Engineer: An arginine on a helix of bacterial acylphosphatase sits among acidic and nonpolar residues at the site this nanobody faces.

The target is: MVKKSIERLHATVFGRVQGVSFRFYTRDTASELDLTGWVANRYDGSVEVVAEGPRAALDRLLEFLHQGPPMARIDQVQHEYFPATGEFKHFTIE

The starting binder is: QVQLVESGGGMVQPGGSLRLSCAASGFTFSLFDMSWVRRAPGKGPEWVSYISYNGSEIDYADSVKGRFTISRDNAKNTLYLQMNSLKPEDTALYYCARLKFKGEDLVYSIWGQGTQVTVSS

Co-folded model of the target and the binder:
């Protein structure tokens, strides 16, 4: 029996998170986990992440988002899980 | 280049101990679950032990429980297997293996070349 195996993580990361290679590290982490989706800077200074894949792999990406790259300061990570749409082929920086 | 290199094998008498190491390179070690798998002479591969990416989940084959301890040091990109109370039936080529998701399943994605453990008097 084929199980439904992918979900969508939607996260917003607040703090000193732009201009510190955050999107680069996020893309690299997501790609190594075989996640698809995107990461983008928002005009309010936060970073927005949408990722699709197995829940366990998404949880590992979320753990990275709470840590951030060496020069980032993470004040808060907001997140929610949704059913995946399957719309993404790769993980990209937007 | 993605690589796993096992070391620490050798000959030991029954009741002895060995510690195996597996050095990882070319990928972010701390993102992946890992296993030890062994192949005894004339047999197929046998799963030995599992450890999750952050070390929070650990499991063993019944044949090694209480005698073997898996661990990892993510800062050093190294996986370990402490083998105590060794028996002749533990004689095998021991491989470390990286697991990756394929849907909900974990599958072996990379293997090392193996390190020989021989338990004999």
């Amino acid at each position: 029996m084929v199980k439904k195996s992918i979900e969508r993580l939607h996260a917003t990361v607040f703090g000193r998170v732009q201009g510190v290679s955050f999107r680069f590290y996020t893309r690299d982490t997501a790609s190594e986990l075989d996640l698809t989706g995107w990461v983008a800077n928002r005009y309010d200074g936060s970073v927005e992440v949408v990722a699709e894949g197995p829940r366990a792999a998404l949880d590992r990406l979320l753990e990275f988002l709470h840590q951030g790259p060496p020069m980032a300061r993470i004040d808060q990570v907001q997140h929610e899980y949704f059913p995946a749409t399957g719309e993404f082929k790769h993980f990209t920086i937007e | 280049q993605v690589q796993l290199v096992e070391s620490g094998g050798g000959m030991v008498q029954p009741g002895g101990s060995l510690r195996l190491s597996c050095a990882a390179s070319g990928f972010t070690f701390s993102l992946f679950d890992m296993s030890w798998v062994r192949r005894a002479p004339g047999k197929g591969p046998e799963w030995v032990s599992y450890i999750s990416y952050n070390g929070s989940e650990i499991d063993y084959a019944d044949s090694v429980k209480g005698r073997f301890t898996i661990s990892r040091d993510n800062a050093k990109n190294t996986l370990y297997l402490q083998m105590n109370s060794l028996k002749p039936e533990d004689t095998a080529l021991y491989y470390c293996a990286r697991l990756k998701f394929k849907g909900e399943d974990l599958v072996y994605s990379i293997w090392g070349q193996g390190t020989q453990v021989t338990v004999s008097s």

Numbering runs sequentially along each chain, not by an antibody scheme. How do the two meet?

Analyst: Every structure and every edit's effect here is inferred from prediction, not measured. Target R60 forms a salt bridge with binder D33, hydrogen-bonds to the backbone at L31, and lies against binder Y53 and F101.

Engineer: What's the binding outcome of F32R in CDR1 with N54W in CDR2?

Analyst: A predicted reduction. Binder F32 rests against target E32, while N54 grazes target E63. The candidate has no reliable pose, so contacts cannot explain the loss.

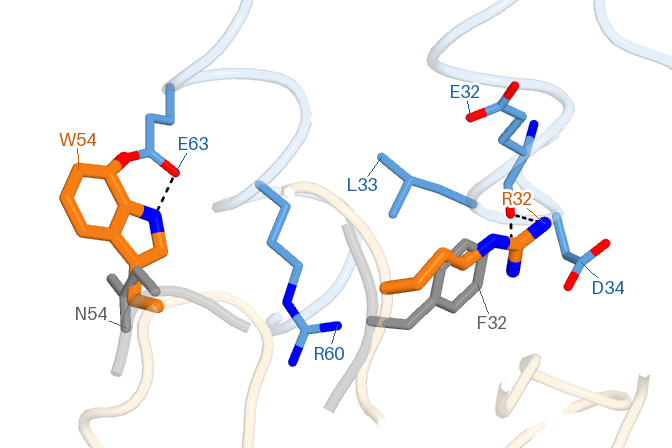
F32R and N54W near target E32, L33, D34, R60 and E63, with old side chains gray, new ones orange and target residues blue. In every panel, a dashed line is a polar contact in that particular model; a bond that most other predictions lack is treated as absent in the text.

Engineer: Give a verdict on F27L with Y53I: tighter, looser or the same?

Analyst: Looser, as modelled. Binder F27 only skims target E32, but Y53 lies on target R60 and hydrogen-bonds to E63. Isoleucine cannot make that bond, a possible cause, though the new pose is uncertain.

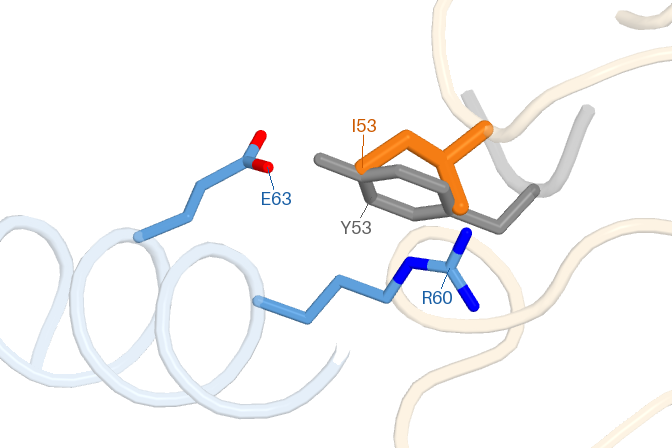
Y53I beside target R60 and E63.

Engineer: Following F101V and K102G in CDR3, how does the binder compare with the baseline?

Analyst: It is predicted to bind far better and becomes the baseline. Valine keeps phenylalanine's contacts with target A56, A57 and R60, exchanging P54 for L33. Glycine brushes target P54 and A56, where lysine had no lasting contact, and binder E104 leaves target S5. Smaller residues may seat the loop more snugly, but neither edit is isolated.

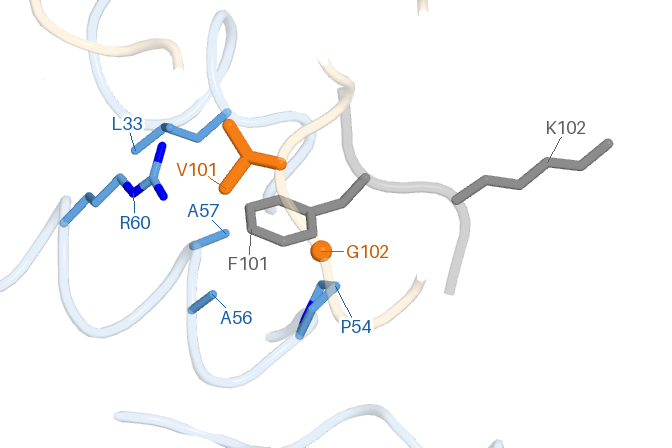
F101V and K102G beside target L33, P54, A56, A57 and R60.

Engineer: What comes of V101A with D105E?

Analyst: A reduction in predicted binding. Alanine only grazes target L33 and R60, losing valine's contact with A56 and A57, so it is probably too small. Binder position 105 has no stable contact either way.

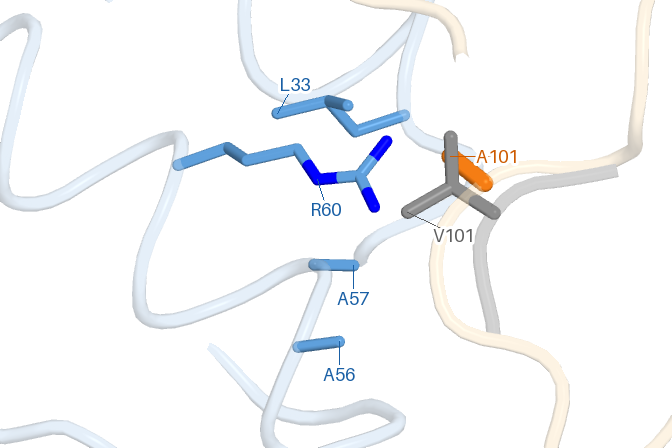
V101A against target L33, A56, A57 and R60.

Engineer: Tighter, looser or the same with D33W and K100Y?

Analyst: Far looser in prediction, with no dependable pose. Tryptophan cannot replace binder D33's salt bridge to target R60, and tyrosine removes a positive charge near target D34. Either could matter.

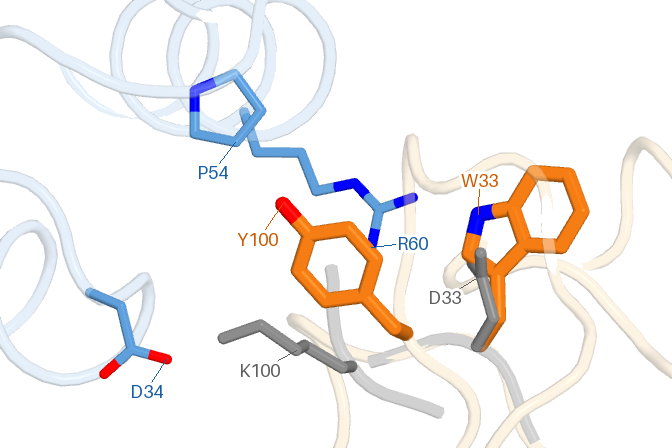
D33W and K100Y laid onto the baseline pose, with target D34, P54 and R60.

Engineer: After T28A and Y53K, how does the candidate compare?

Analyst: It is expected to bind worse. Alanine loses T28's hydrogen bonds to target E32. Lysine stays on target R60 and forms a salt bridge where tyrosine hydrogen-bonded to E63. The pose shifts: binder F32 gains target L33 and binder R98 pairs with target E32, but binder L31 leaves target T29, E32 and L33. The new salt bridges apparently fail to cover the losses.

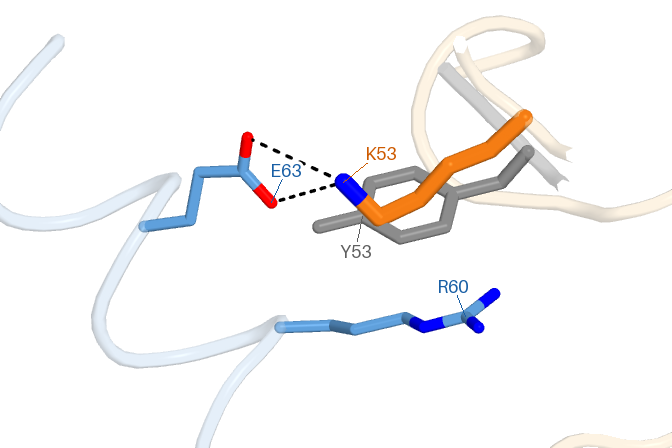
Y53K beside target R60 and E63.

Engineer: What's the outcome of G102T with D105E?

Analyst: A large predicted reduction, with no trustworthy pose. Binder G102 sits close to target P54 and A56, where branched threonine may not fit. D105 has no stable contact to lose, though its edit could contribute.

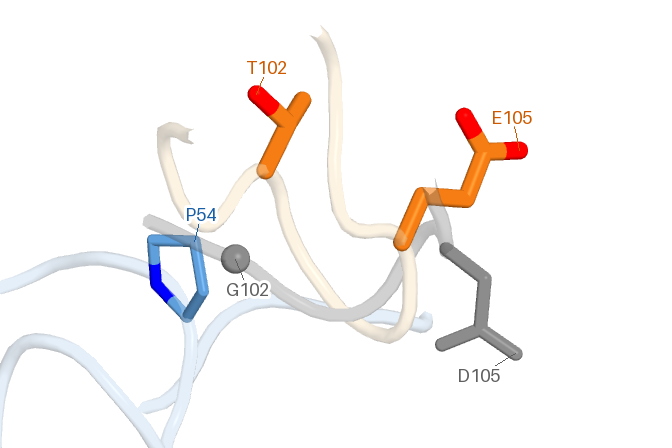
G102T and D105E laid onto the baseline pose, with target P54.

Engineer: Your verdict on Y53L with V101I?

Analyst: Much looser, as computed, and the placement is unresolved. Leucine cannot keep tyrosine's hydrogen bond to target E63, and isoleucine may crowd valine's spot among target L33, A56, A57 and R60.

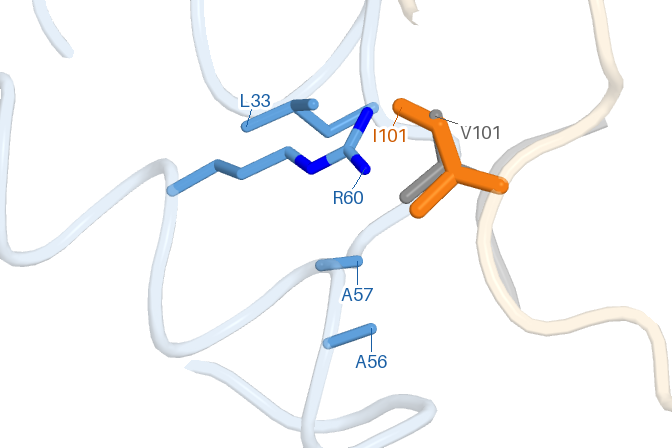
V101I against target L33, A56, A57 and R60.

Engineer: How does the binder compare following V101F and G102R?

Analyst: It is predicted to bind far worse. Phenylalanine retains target A56, A57 and R60 but misses L33, and arginine loses glycine's light touch on P54 and A56. This resembles the starting loop, again suggesting that bulk fits poorly here.

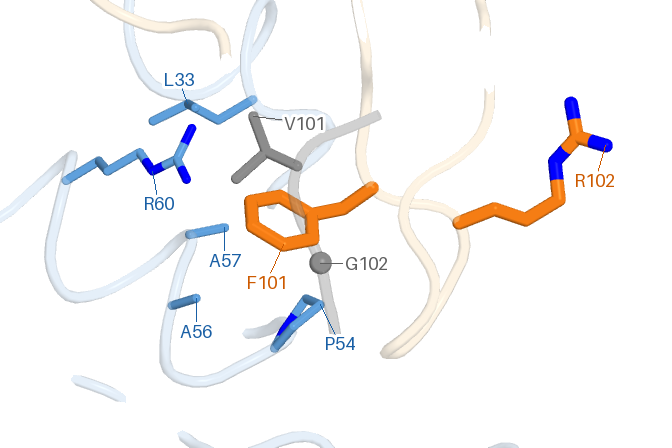
V101F and G102R near target L33, P54, A56, A57 and R60.

Engineer: What results from Y53Q with K100D?

Analyst: A large drop in modelled binding, without a reliable pose. Glutamine removes the ring lying against target R60 and E63, while aspartate may be repelled by target D34, which lysine lightly touches.

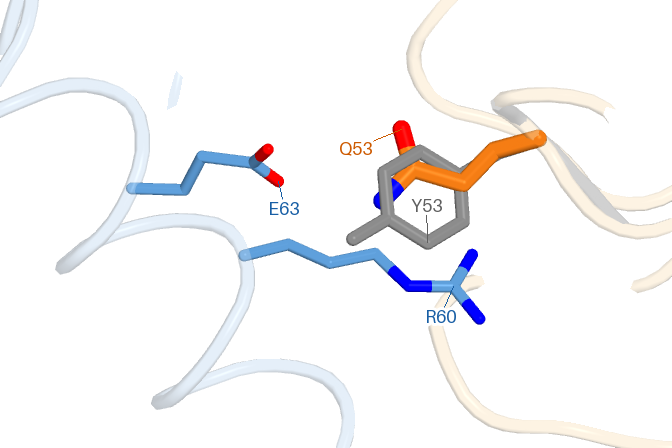
Y53Q laid onto the baseline pose, with target R60 and E63.

Engineer: Tighter, looser or the same with T28Y and S30Y in CDR1?

Analyst: Tighter in prediction, so both join the baseline. Binder Y28 trades threonine's hydrogen bonds to target E32 for packing against Y25 and F64. Binder Y30 reaches target Q67, where serine had no stable partner. The pose shifts: binder L31 moves from target T29, E32 and L33 onto R60, binder F32 gains target L33, and binder R98 forms a salt bridge with target E32. The rings plausibly bury more surface, though their contributions cannot be separated.

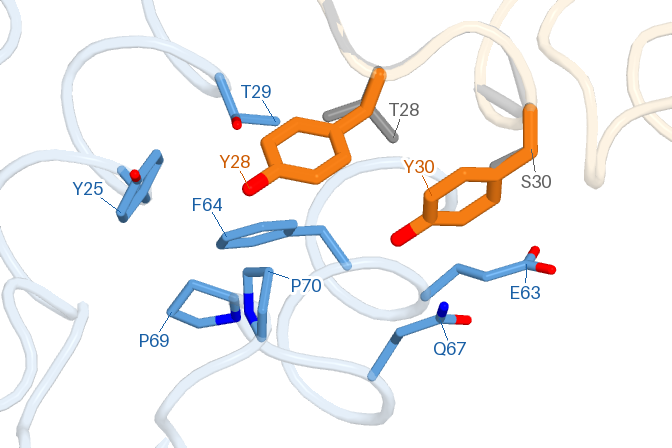
T28Y and S30Y, with the old binder laid onto the new pose, near target Y25, T29, E63, F64, Q67, P69 and P70.

Engineer: Following Y30W and L31I, how does binding compare?

Analyst: It is computed to be far worse. Tryptophan keeps target Q67 and adds E63 and F64, and binder Y53 gains target E63. Isoleucine retains the packing and backbone bond with target R60 but swaps E63 and F64 for L33. Leucine's shape may matter, but these contacts don't clearly explain so large a loss.

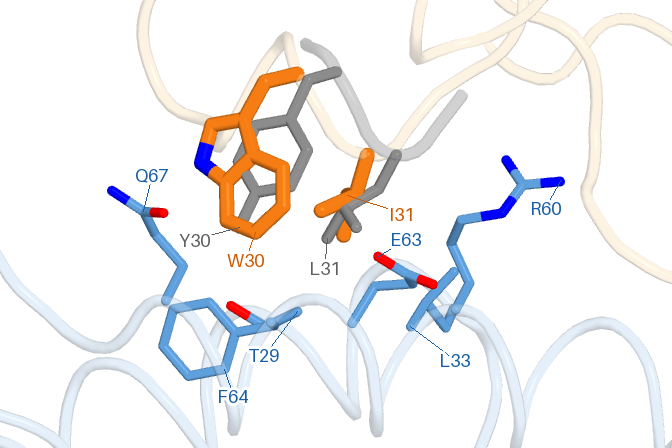
Y30W and L31I among target T29, L33, R60, E63, F64 and Q67.

Engineer: What's the outcome of Y53D with K100R?

Analyst: A large predicted reduction, with no credible pose. Aspartate removes the ring on target R60 and brings negative charge near E63. Arginine keeps lysine's charge but might not reproduce its salt bridge to target D34.

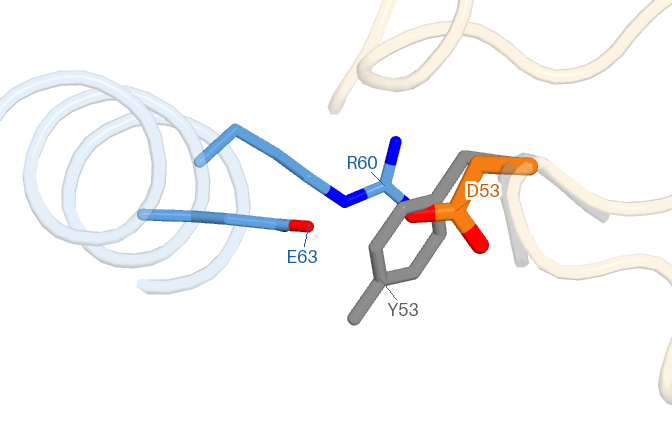
Y53D beside target R60 and E63.

Engineer: And the verdict on D33Y with G102D?

Analyst: Far looser, as modelled. Tyrosine removes the charge paired with target R60, and aspartate adds a side chain where glycine skims target P54 and A56. Both are plausible causes, but the pose is undetermined.

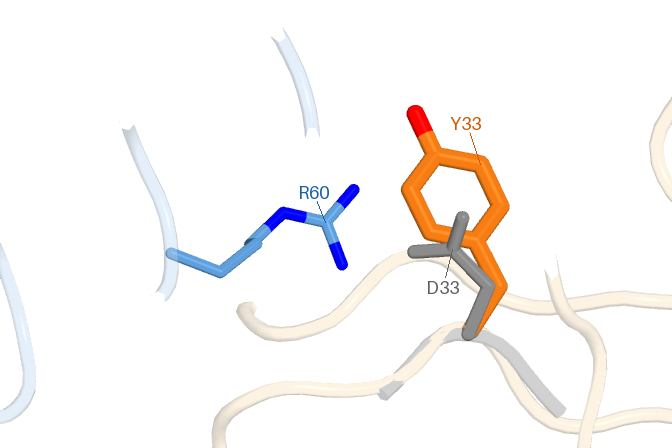
D33Y laid onto the baseline pose, with target R60.

Engineer: How does the candidate with Y30E and R98H compare?

Analyst: It is expected to bind far worse, and has no clear placement. Glutamate replaces the ring resting on target Q67, while histidine, shorter and mostly neutral, is unlikely to keep arginine's salt bridge to target E32.

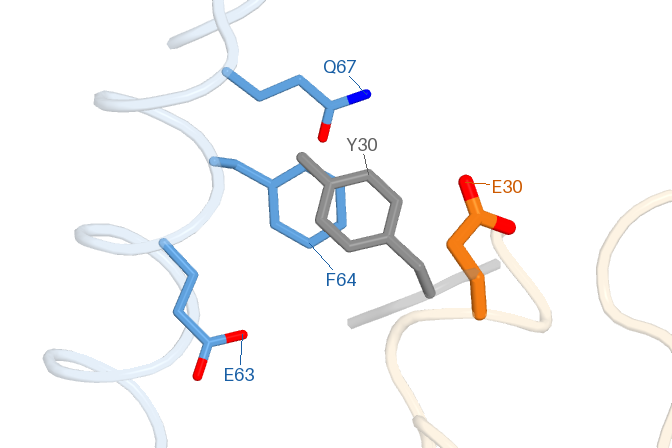
Y30E near target E63, F64 and Q67.

Engineer: What comes of K100D with V101Y?

Analyst: A large reduction in predicted binding, again without a dependable pose. Aspartate reverses the charge paired with target D34, and tyrosine probably overfills valine's place against target L33, A56, A57 and R60.

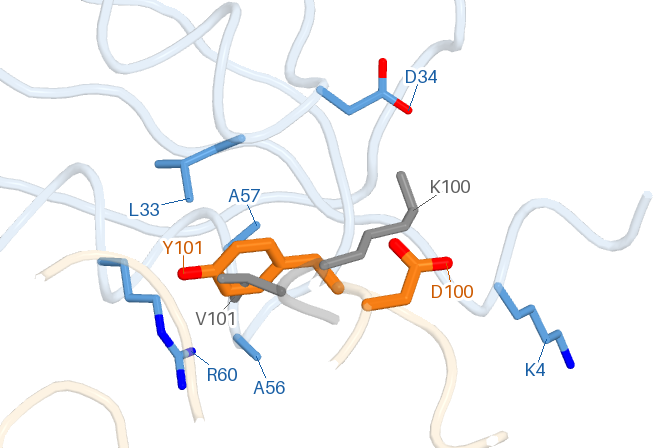
K100D and V101Y near target K4, L33, D34, A56, A57 and R60.

Engineer: Which design is best overall?

Analyst: The one carrying T28Y, S30Y, F101V and K102G. It is predicted to bind far better than the start, with moderate confidence in its interface.

Its sequence is: QVQLVESGGGMVQPGGSLRLSCAASGFYFYLFDMSWVRRAPGKGPEWVSYISYNGSEIDYADSVKGRFTISRDNAKNTLYLQMNSLKPEDTALYYCARLKVGGEDLVYSIWGQGTQVTVSS

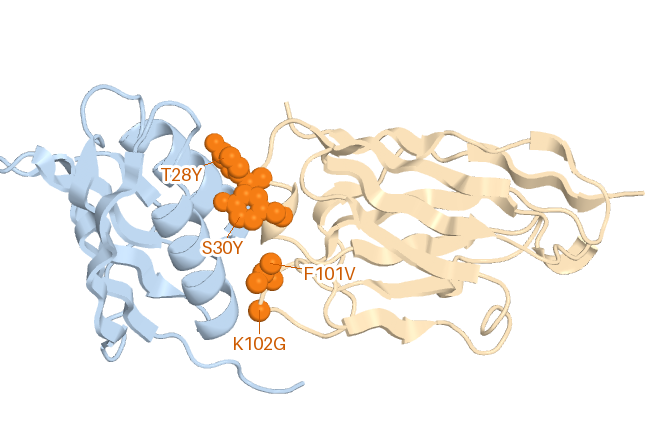
The final complex, with the target pale blue, the binder pale orange and side chains that differ from the start as orange spheres.

Engineer: What does this target want from a binder?

Analyst: The predictions favor surrounding target R60 with an acid at binder position 33, leucine at 31, tyrosine at 53 and valine at 101, which also covers the target's nonpolar L33, A56 and A57. They favor glycine at binder 102, and tyrosines at 28 and 30 to meet target Y25, F64 and Q67. Binder R98 and K100 supply positive partners for target E32 and D34.

They disfavor bulk at binder 101 and 102, shrinking 101 to alanine, replacing Y53 and disturbing the charge pairs. Because the edits come in twos, each single-position preference remains an inference.